# Designing a nanobody against Stage II sporulation protein AA

The target is Stage II sporulation protein AA (anti-sigma F factor antagonist) from Paenibacillus.

Target sequence: MSEQPLQIETRKFPSGMVLKLEGDLSKAAEGKLIAGFEQESELGRSIRFLALDLTKVDYINSGGMAVLIRLARMGSKAGVHTFAWGITPHYEKLFRMVGLTEFMMIYPNEFAVMQRIEALEL

Starting nanobody, numbered sequentially rather than by an antibody scheme: QVQLVESGGGLVQAGGSLRLSCAASGSVSSDDIMGWYRQAPGKQRELVAAILGDGLAVYADSVKGRFTLSRDNAKNTVYLQMNSLKPEDTAVYYCNVIQYPDYWGQGTQVTVSS

All structures and binding outcomes here are computed predictions, and none comes from an experiment.

## Step 1: I33V + L52V

What happens when two hydrophobic side chains on the binder shrink to valine? The modelled interaction gets much weaker, and the starting design remains the incumbent. Binder I33, in CDR1, rests against target N61, S62 and L94, while L52, in CDR2, also meets S62. With the valines, the nanobody cannot be placed reliably. Shorter side chains may leave this patch underfilled, but the step cannot separate the two mutations.

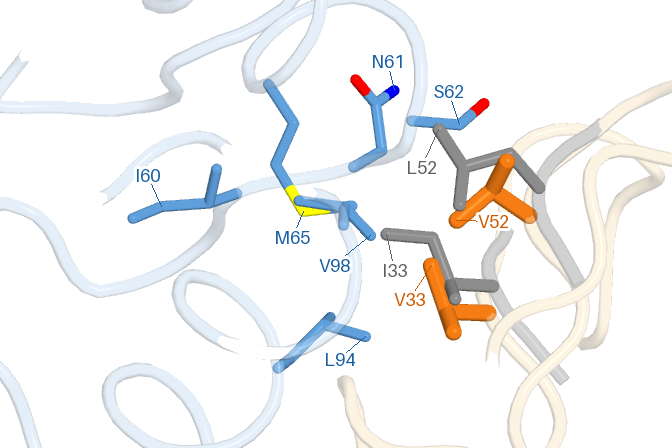
I33V + L52V near target N61, S62 and L94, with old side chains in gray, new ones in orange and target residues in blue. The close-ups each come from a single predicted structure, whose polar contacts are dashed; some don't hold up in repeat predictions, and the text doesn't count them.

## Step 2: V58P + I98T

How do a proline in CDR2 and a threonine in CDR3 fare? Together they are predicted to boost binding, and this design becomes the incumbent. Binder P58 lies against target M97 and V98, as valine did. T98 keeps isoleucine's contacts with target Y91 and L94, and also touches and hydrogen-bonds to H90.

Elsewhere, binder Y37 gains a hydrogen bond to target H90, and binder Q99 gives up target Y59 and its bond to the I60 backbone while reaching M1. Binder L47 loses a backbone hydrogen bond with target K93. Polar partners for the histidine plausibly help, though neither mutation can take the credit alone.

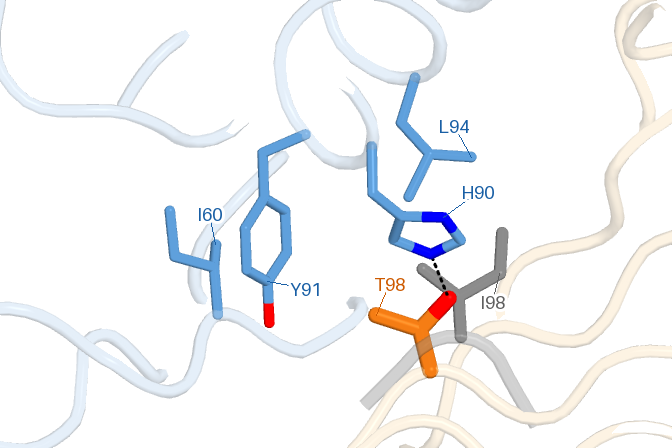
I98T beside target H90, Y91 and L94.

## Step 3: P58L

What does leucine do in place of the binder's new proline? It is predicted to diminish binding sharply, so P58 stays. Proline sits against target M97 and V98, whereas the leucine design finds no dependable pose. Leucine suits such nonpolar neighbors chemically, so its shape may be the problem, but the contacts do not settle this.

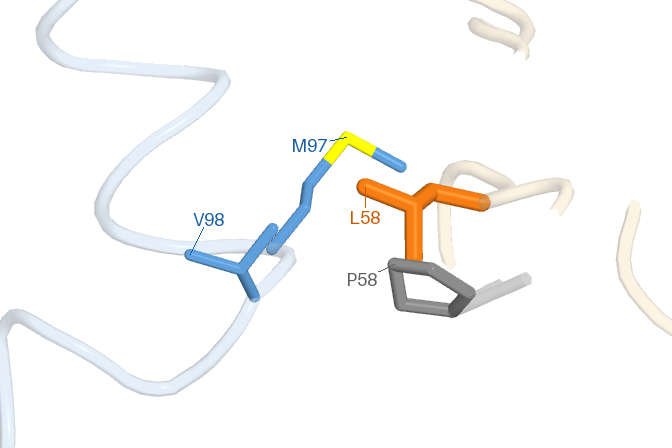
P58L beside target M97 and V98.

## Step 4: L52F

What comes of an aromatic ring at CDR2 position 52? The modelled interaction gets stronger, and F52 joins the incumbent. Leucine meets only target S62, while phenylalanine also reaches M65 and V98. The broad ring probably covers a hydrophobic patch on the target's helices that leucine leaves exposed.

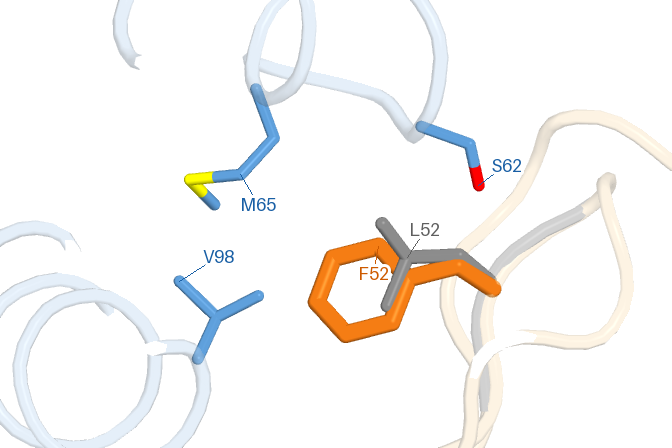
L52F with target S62, M65 and V98.

## Step 5: Y100D

How does an acid fare at CDR3 position 100? Predicted binding is about the same, and the incumbent keeps Y100. The tyrosine leans on target D58, and aspartate keeps that contact while bringing like charges together. The expected repulsion carries no clear cost, perhaps because water screens it.

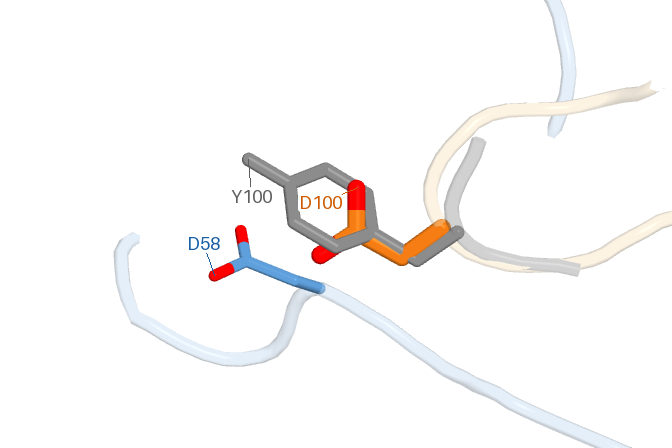
Y100D next to target D58.

## Step 6: F52V

What follows when valine replaces the binder's ring at position 52? Predicted binding falls steeply, and F52 is retained. Valine still touches target M65 and V98 but loses S62. A short side chain, branched close to the backbone, seems unable to span the patch as phenylalanine does.

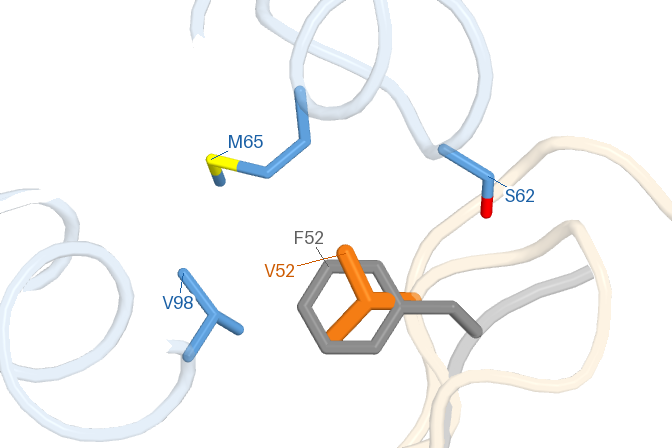
F52V with target S62, M65 and V98.

## Step 7: Y59F + Y100L

What is the effect of replacing two binder tyrosines with nonpolar residues? The modelled interaction is essentially unchanged, as is the incumbent. In CDR2, binder residue 59 only grazes target M97, with or without its hydroxyl. L100 rests on target D58 as tyrosine did. Neither tyrosine appears to offer anything distinctive.

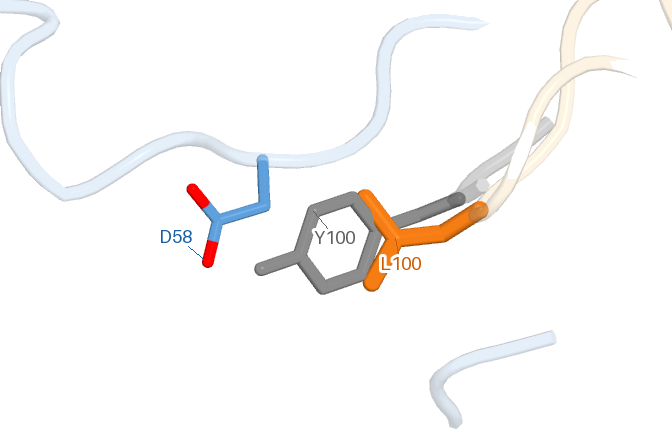
Y100L next to target D58.

## Step 8: F52I + Y59F

How does isoleucine at binder position 52 do alongside phenylalanine at 59? The pair is predicted to diminish binding greatly and is dropped. I52 keeps target M65 but loses S62 and V98, and neighboring binder G53 loses its backbone hydrogen bond to S62. F59 still just brushes target M97.

Since Y59F was tolerated in step 7, F52I is the likelier cause. Isoleucine is the same size as the original leucine but branches like valine, which suggests that shape matters here.

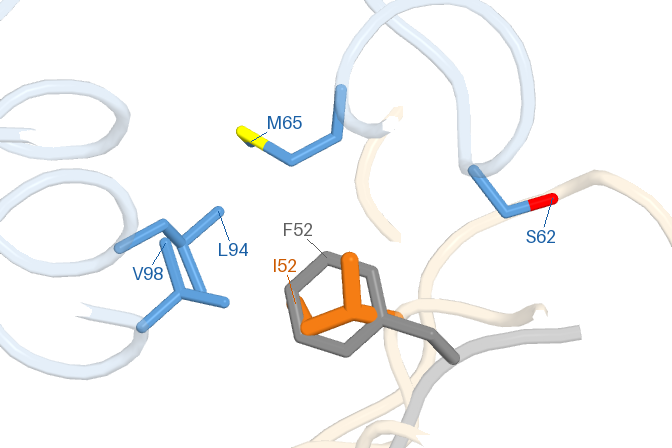
F52I among target S62, M65, L94 and V98.

## Step 9: L56A

What does trimming CDR2 residue 56 to alanine do? Predicted binding holds about level, and the incumbent keeps L56. Leucine makes only a glancing contact with target V98, and alanine has no consistent partner. This position seems to lie at the rim of the interface.

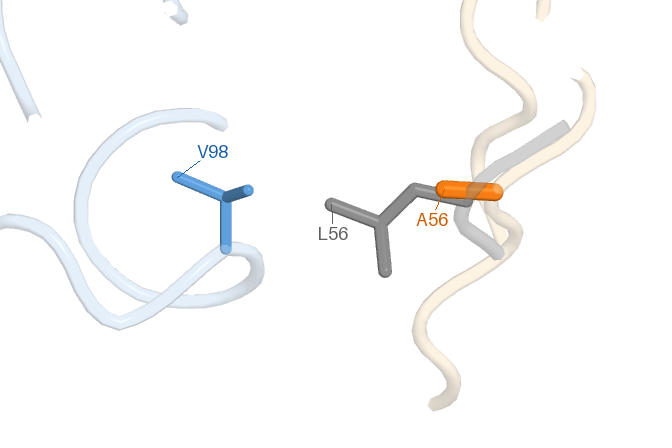
L56A near target V98.

## Step 10: I33A

And what does alanine do at CDR1 position 33? The modelled interaction gets far weaker, so I33 stays. Isoleucine nestles against target N61 and L94, and with alanine no reliable complex emerges. This single mutation shows that the position matters in its own right, probably because its hydrophobic bulk fills the space between those residues.

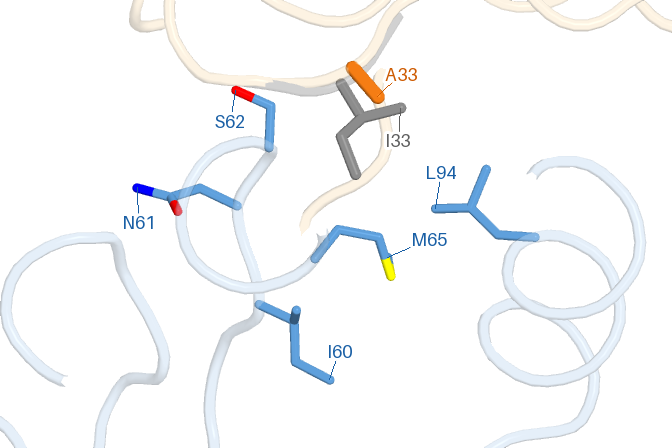
I33A among target I60, N61, S62, M65 and L94.

## Step 11: Y100R

What happens with a positive charge at binder position 100? Arginine is predicted to boost binding, giving a new incumbent. Where tyrosine touches only target D58, R100 also lies along Q4 and Y59, hydrogen-bonds to the S2 backbone and forms a salt bridge with D24. Binder T98 stops packing against target H90 but keeps its hydrogen bond.

Tyrosine, aspartate and leucine all perform similarly here. The gain therefore likely comes from arginine's combination of reach and charge, which lets it engage the target's acidic loops and N-terminus.

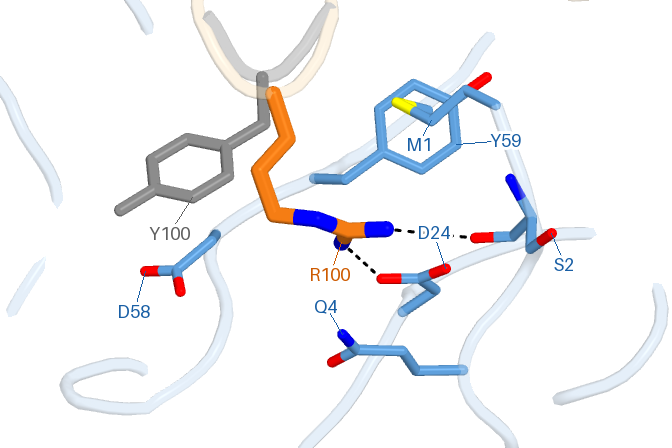
Y100R with target S2, Q4, D24, D58 and Y59.

## Step 12: D102Y

How does a tyrosine fare at CDR3 position 102? It leaves predicted binding much as it was and is not carried forward. Aspartate touches target H90, while tyrosine adds contact with Y91 and a hydrogen bond to T88. Binder Y37, T98 and W104 also close in on H90. These extra contacts bring no clear benefit, for reasons the structure does not reveal.

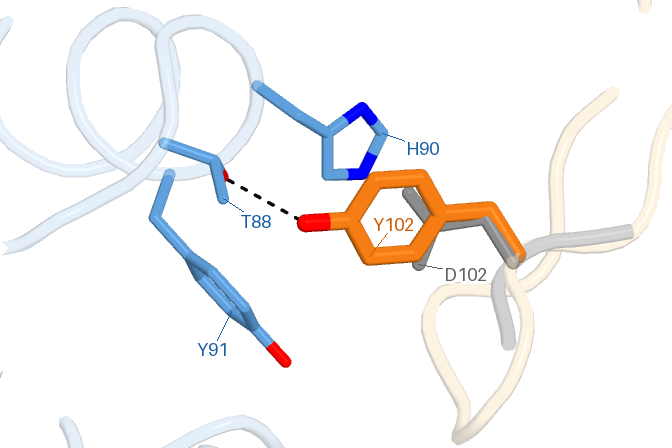
D102Y with target T88, H90 and Y91.

## Step 13: P58M

What does methionine do at binder position 58? The modelled interaction stays comparable, and the incumbent keeps proline. P58 now touches only target M97, whereas M58 reaches V98 too. Binder Y37 gains packing against target H90 and T98 against L94, but I33 loses L94 and R100 loses its bond to the S2 backbone.

These shifts may cancel out. Size alone cannot explain leucine's result in step 3, and methionine's flexible, unbranched chain may simply adapt more easily.

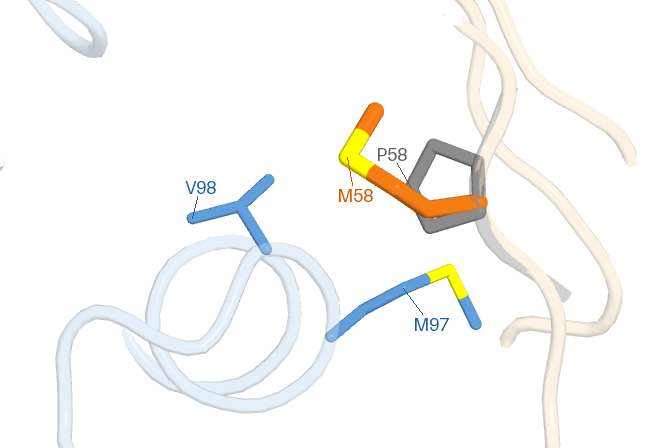
P58M beside target M97 and V98.

## Step 14: T98I + R100Y

What if both CDR3 positions return to their starting residues? Predicted binding drops a long way, and the incumbent stands. Binder I98 touches target Y91 and L94, but a backbone hydrogen bond to H90 replaces the one threonine made. Y100 keeps only target Y59, giving up the D24 salt bridge and the contacts with S2, Q4 and D58.

Binder Q99 returns to target Y59 and the I60 backbone, and binder D102 leaves H90. Losing arginine probably accounts for part of the drop, but this step does not isolate either mutation.

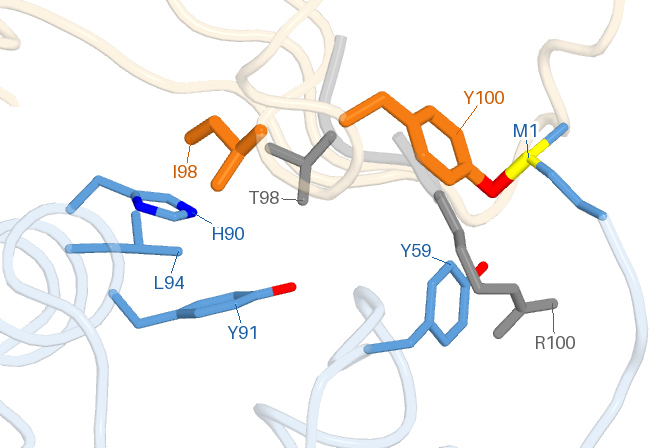
T98I + R100Y, with the old binder laid onto the new pose, near target M1, Y59, H90, Y91 and L94.

## Step 15: T98L

What does leucine at binder position 98 do with arginine still in place? It is predicted to diminish binding severely, so T98 stays. Threonine hydrogen-bonds to target H90 and touches Y91, while leucine meets only L94. Binder F52 gains target L94, and Q99 again turns to target Y59 and I60. Meanwhile, binder R100 loses target S2, Q4 and its D24 salt bridge.

Both isoleucine and leucine at 98 go with this alternative Q99 arrangement. A small polar residue may thus both satisfy H90 and position CDR3 so that arginine reaches its partners.

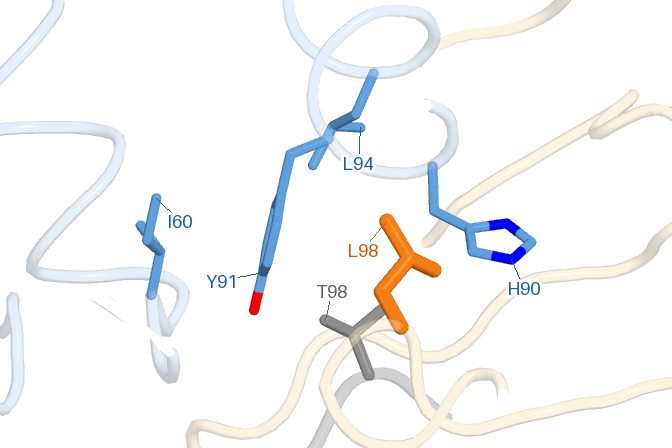
T98L among target I60, H90, Y91 and L94.

## Step 16: I33G + N96D

How does glycine in CDR1 combine with aspartate in CDR3? The modelled interaction gets much weaker, and neither mutation is kept. In the incumbent, binder I33 contacts target N61, S62, M65 and L94, while N96 only skims H90. The mutant has no trustworthy pose. Given the alanine result, removing the I33 side chain could be enough to explain this, leaving the effect of N96D unknown.

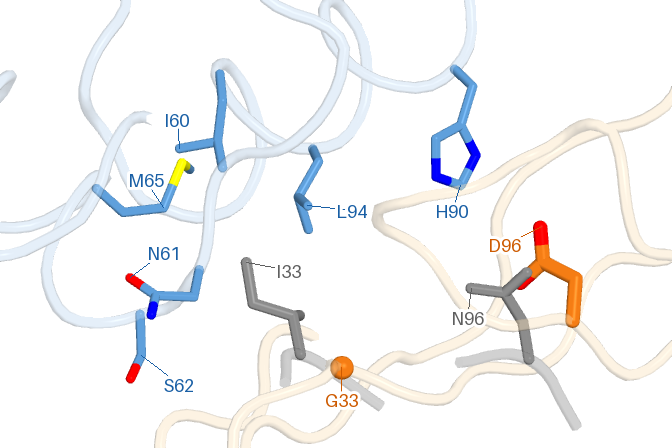
I33G + N96D near target N61, S62, M65, H90 and L94.

## Step 17: Y59H

What does histidine do at the binder's position 59? Predicted binding shows no real change, and the incumbent keeps tyrosine. Either ring makes only marginal contact with target M97, which probably explains why the swap matters so little.

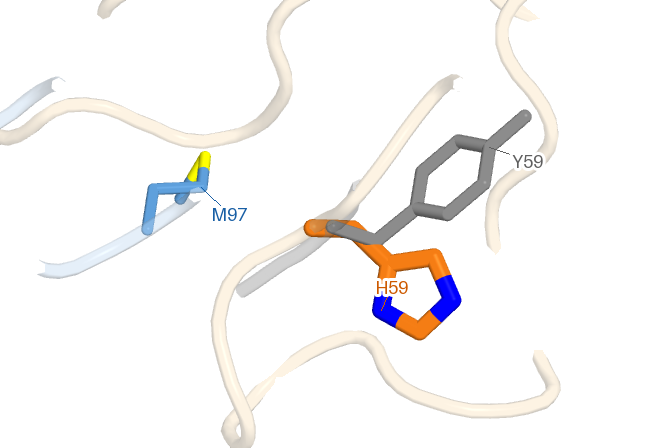
Y59H near target M97.

## The best design

The best design carries L52F + V58P + I98T + Y100R. It is predicted to bind far more strongly than the starting nanobody, and its interface is modelled with confidence.

Its sequence: QVQLVESGGGLVQAGGSLRLSCAASGSVSSDDIMGWYRQAPGKQRELVAAIFGDGLAPYADSVKGRFTLSRDNAKNTVYLQMNSLKPEDTAVYYCNVTQRPDYWGQGTQVTVSS

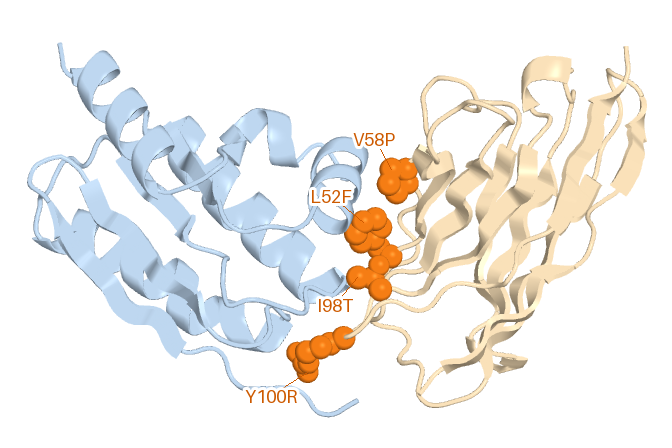
The whole final complex, with the target in pale blue, the binder in pale orange and side chains that differ from the start as orange spheres.

## What this target wants from a binder

The predictions favor well-shaped hydrophobic side chains over the target's helical patch of S62, M65, L94, M97 and V98. On the binder, that means isoleucine at 33 and phenylalanine at 52, with proline or methionine at 58 and framework L47 alongside. Hydrogen bonds border this patch in the model, linking binder D31 and G53 to target S62, and binder D32 to target Y59.

Beyond it, the predictions favor polar partners. Target H90 pairs with the small threonine at binder position 98 and with framework Y37. A long, positively charged arginine at binder position 100 reaches target D24 and the S2 backbone.

They argue against shrinking binder I33, placing valine or isoleucine at 52, placing leucine at 58, or putting a larger nonpolar residue at 98. The substitutions tried at binder positions 56, 59 and 102 make little predicted difference, even when they add contacts.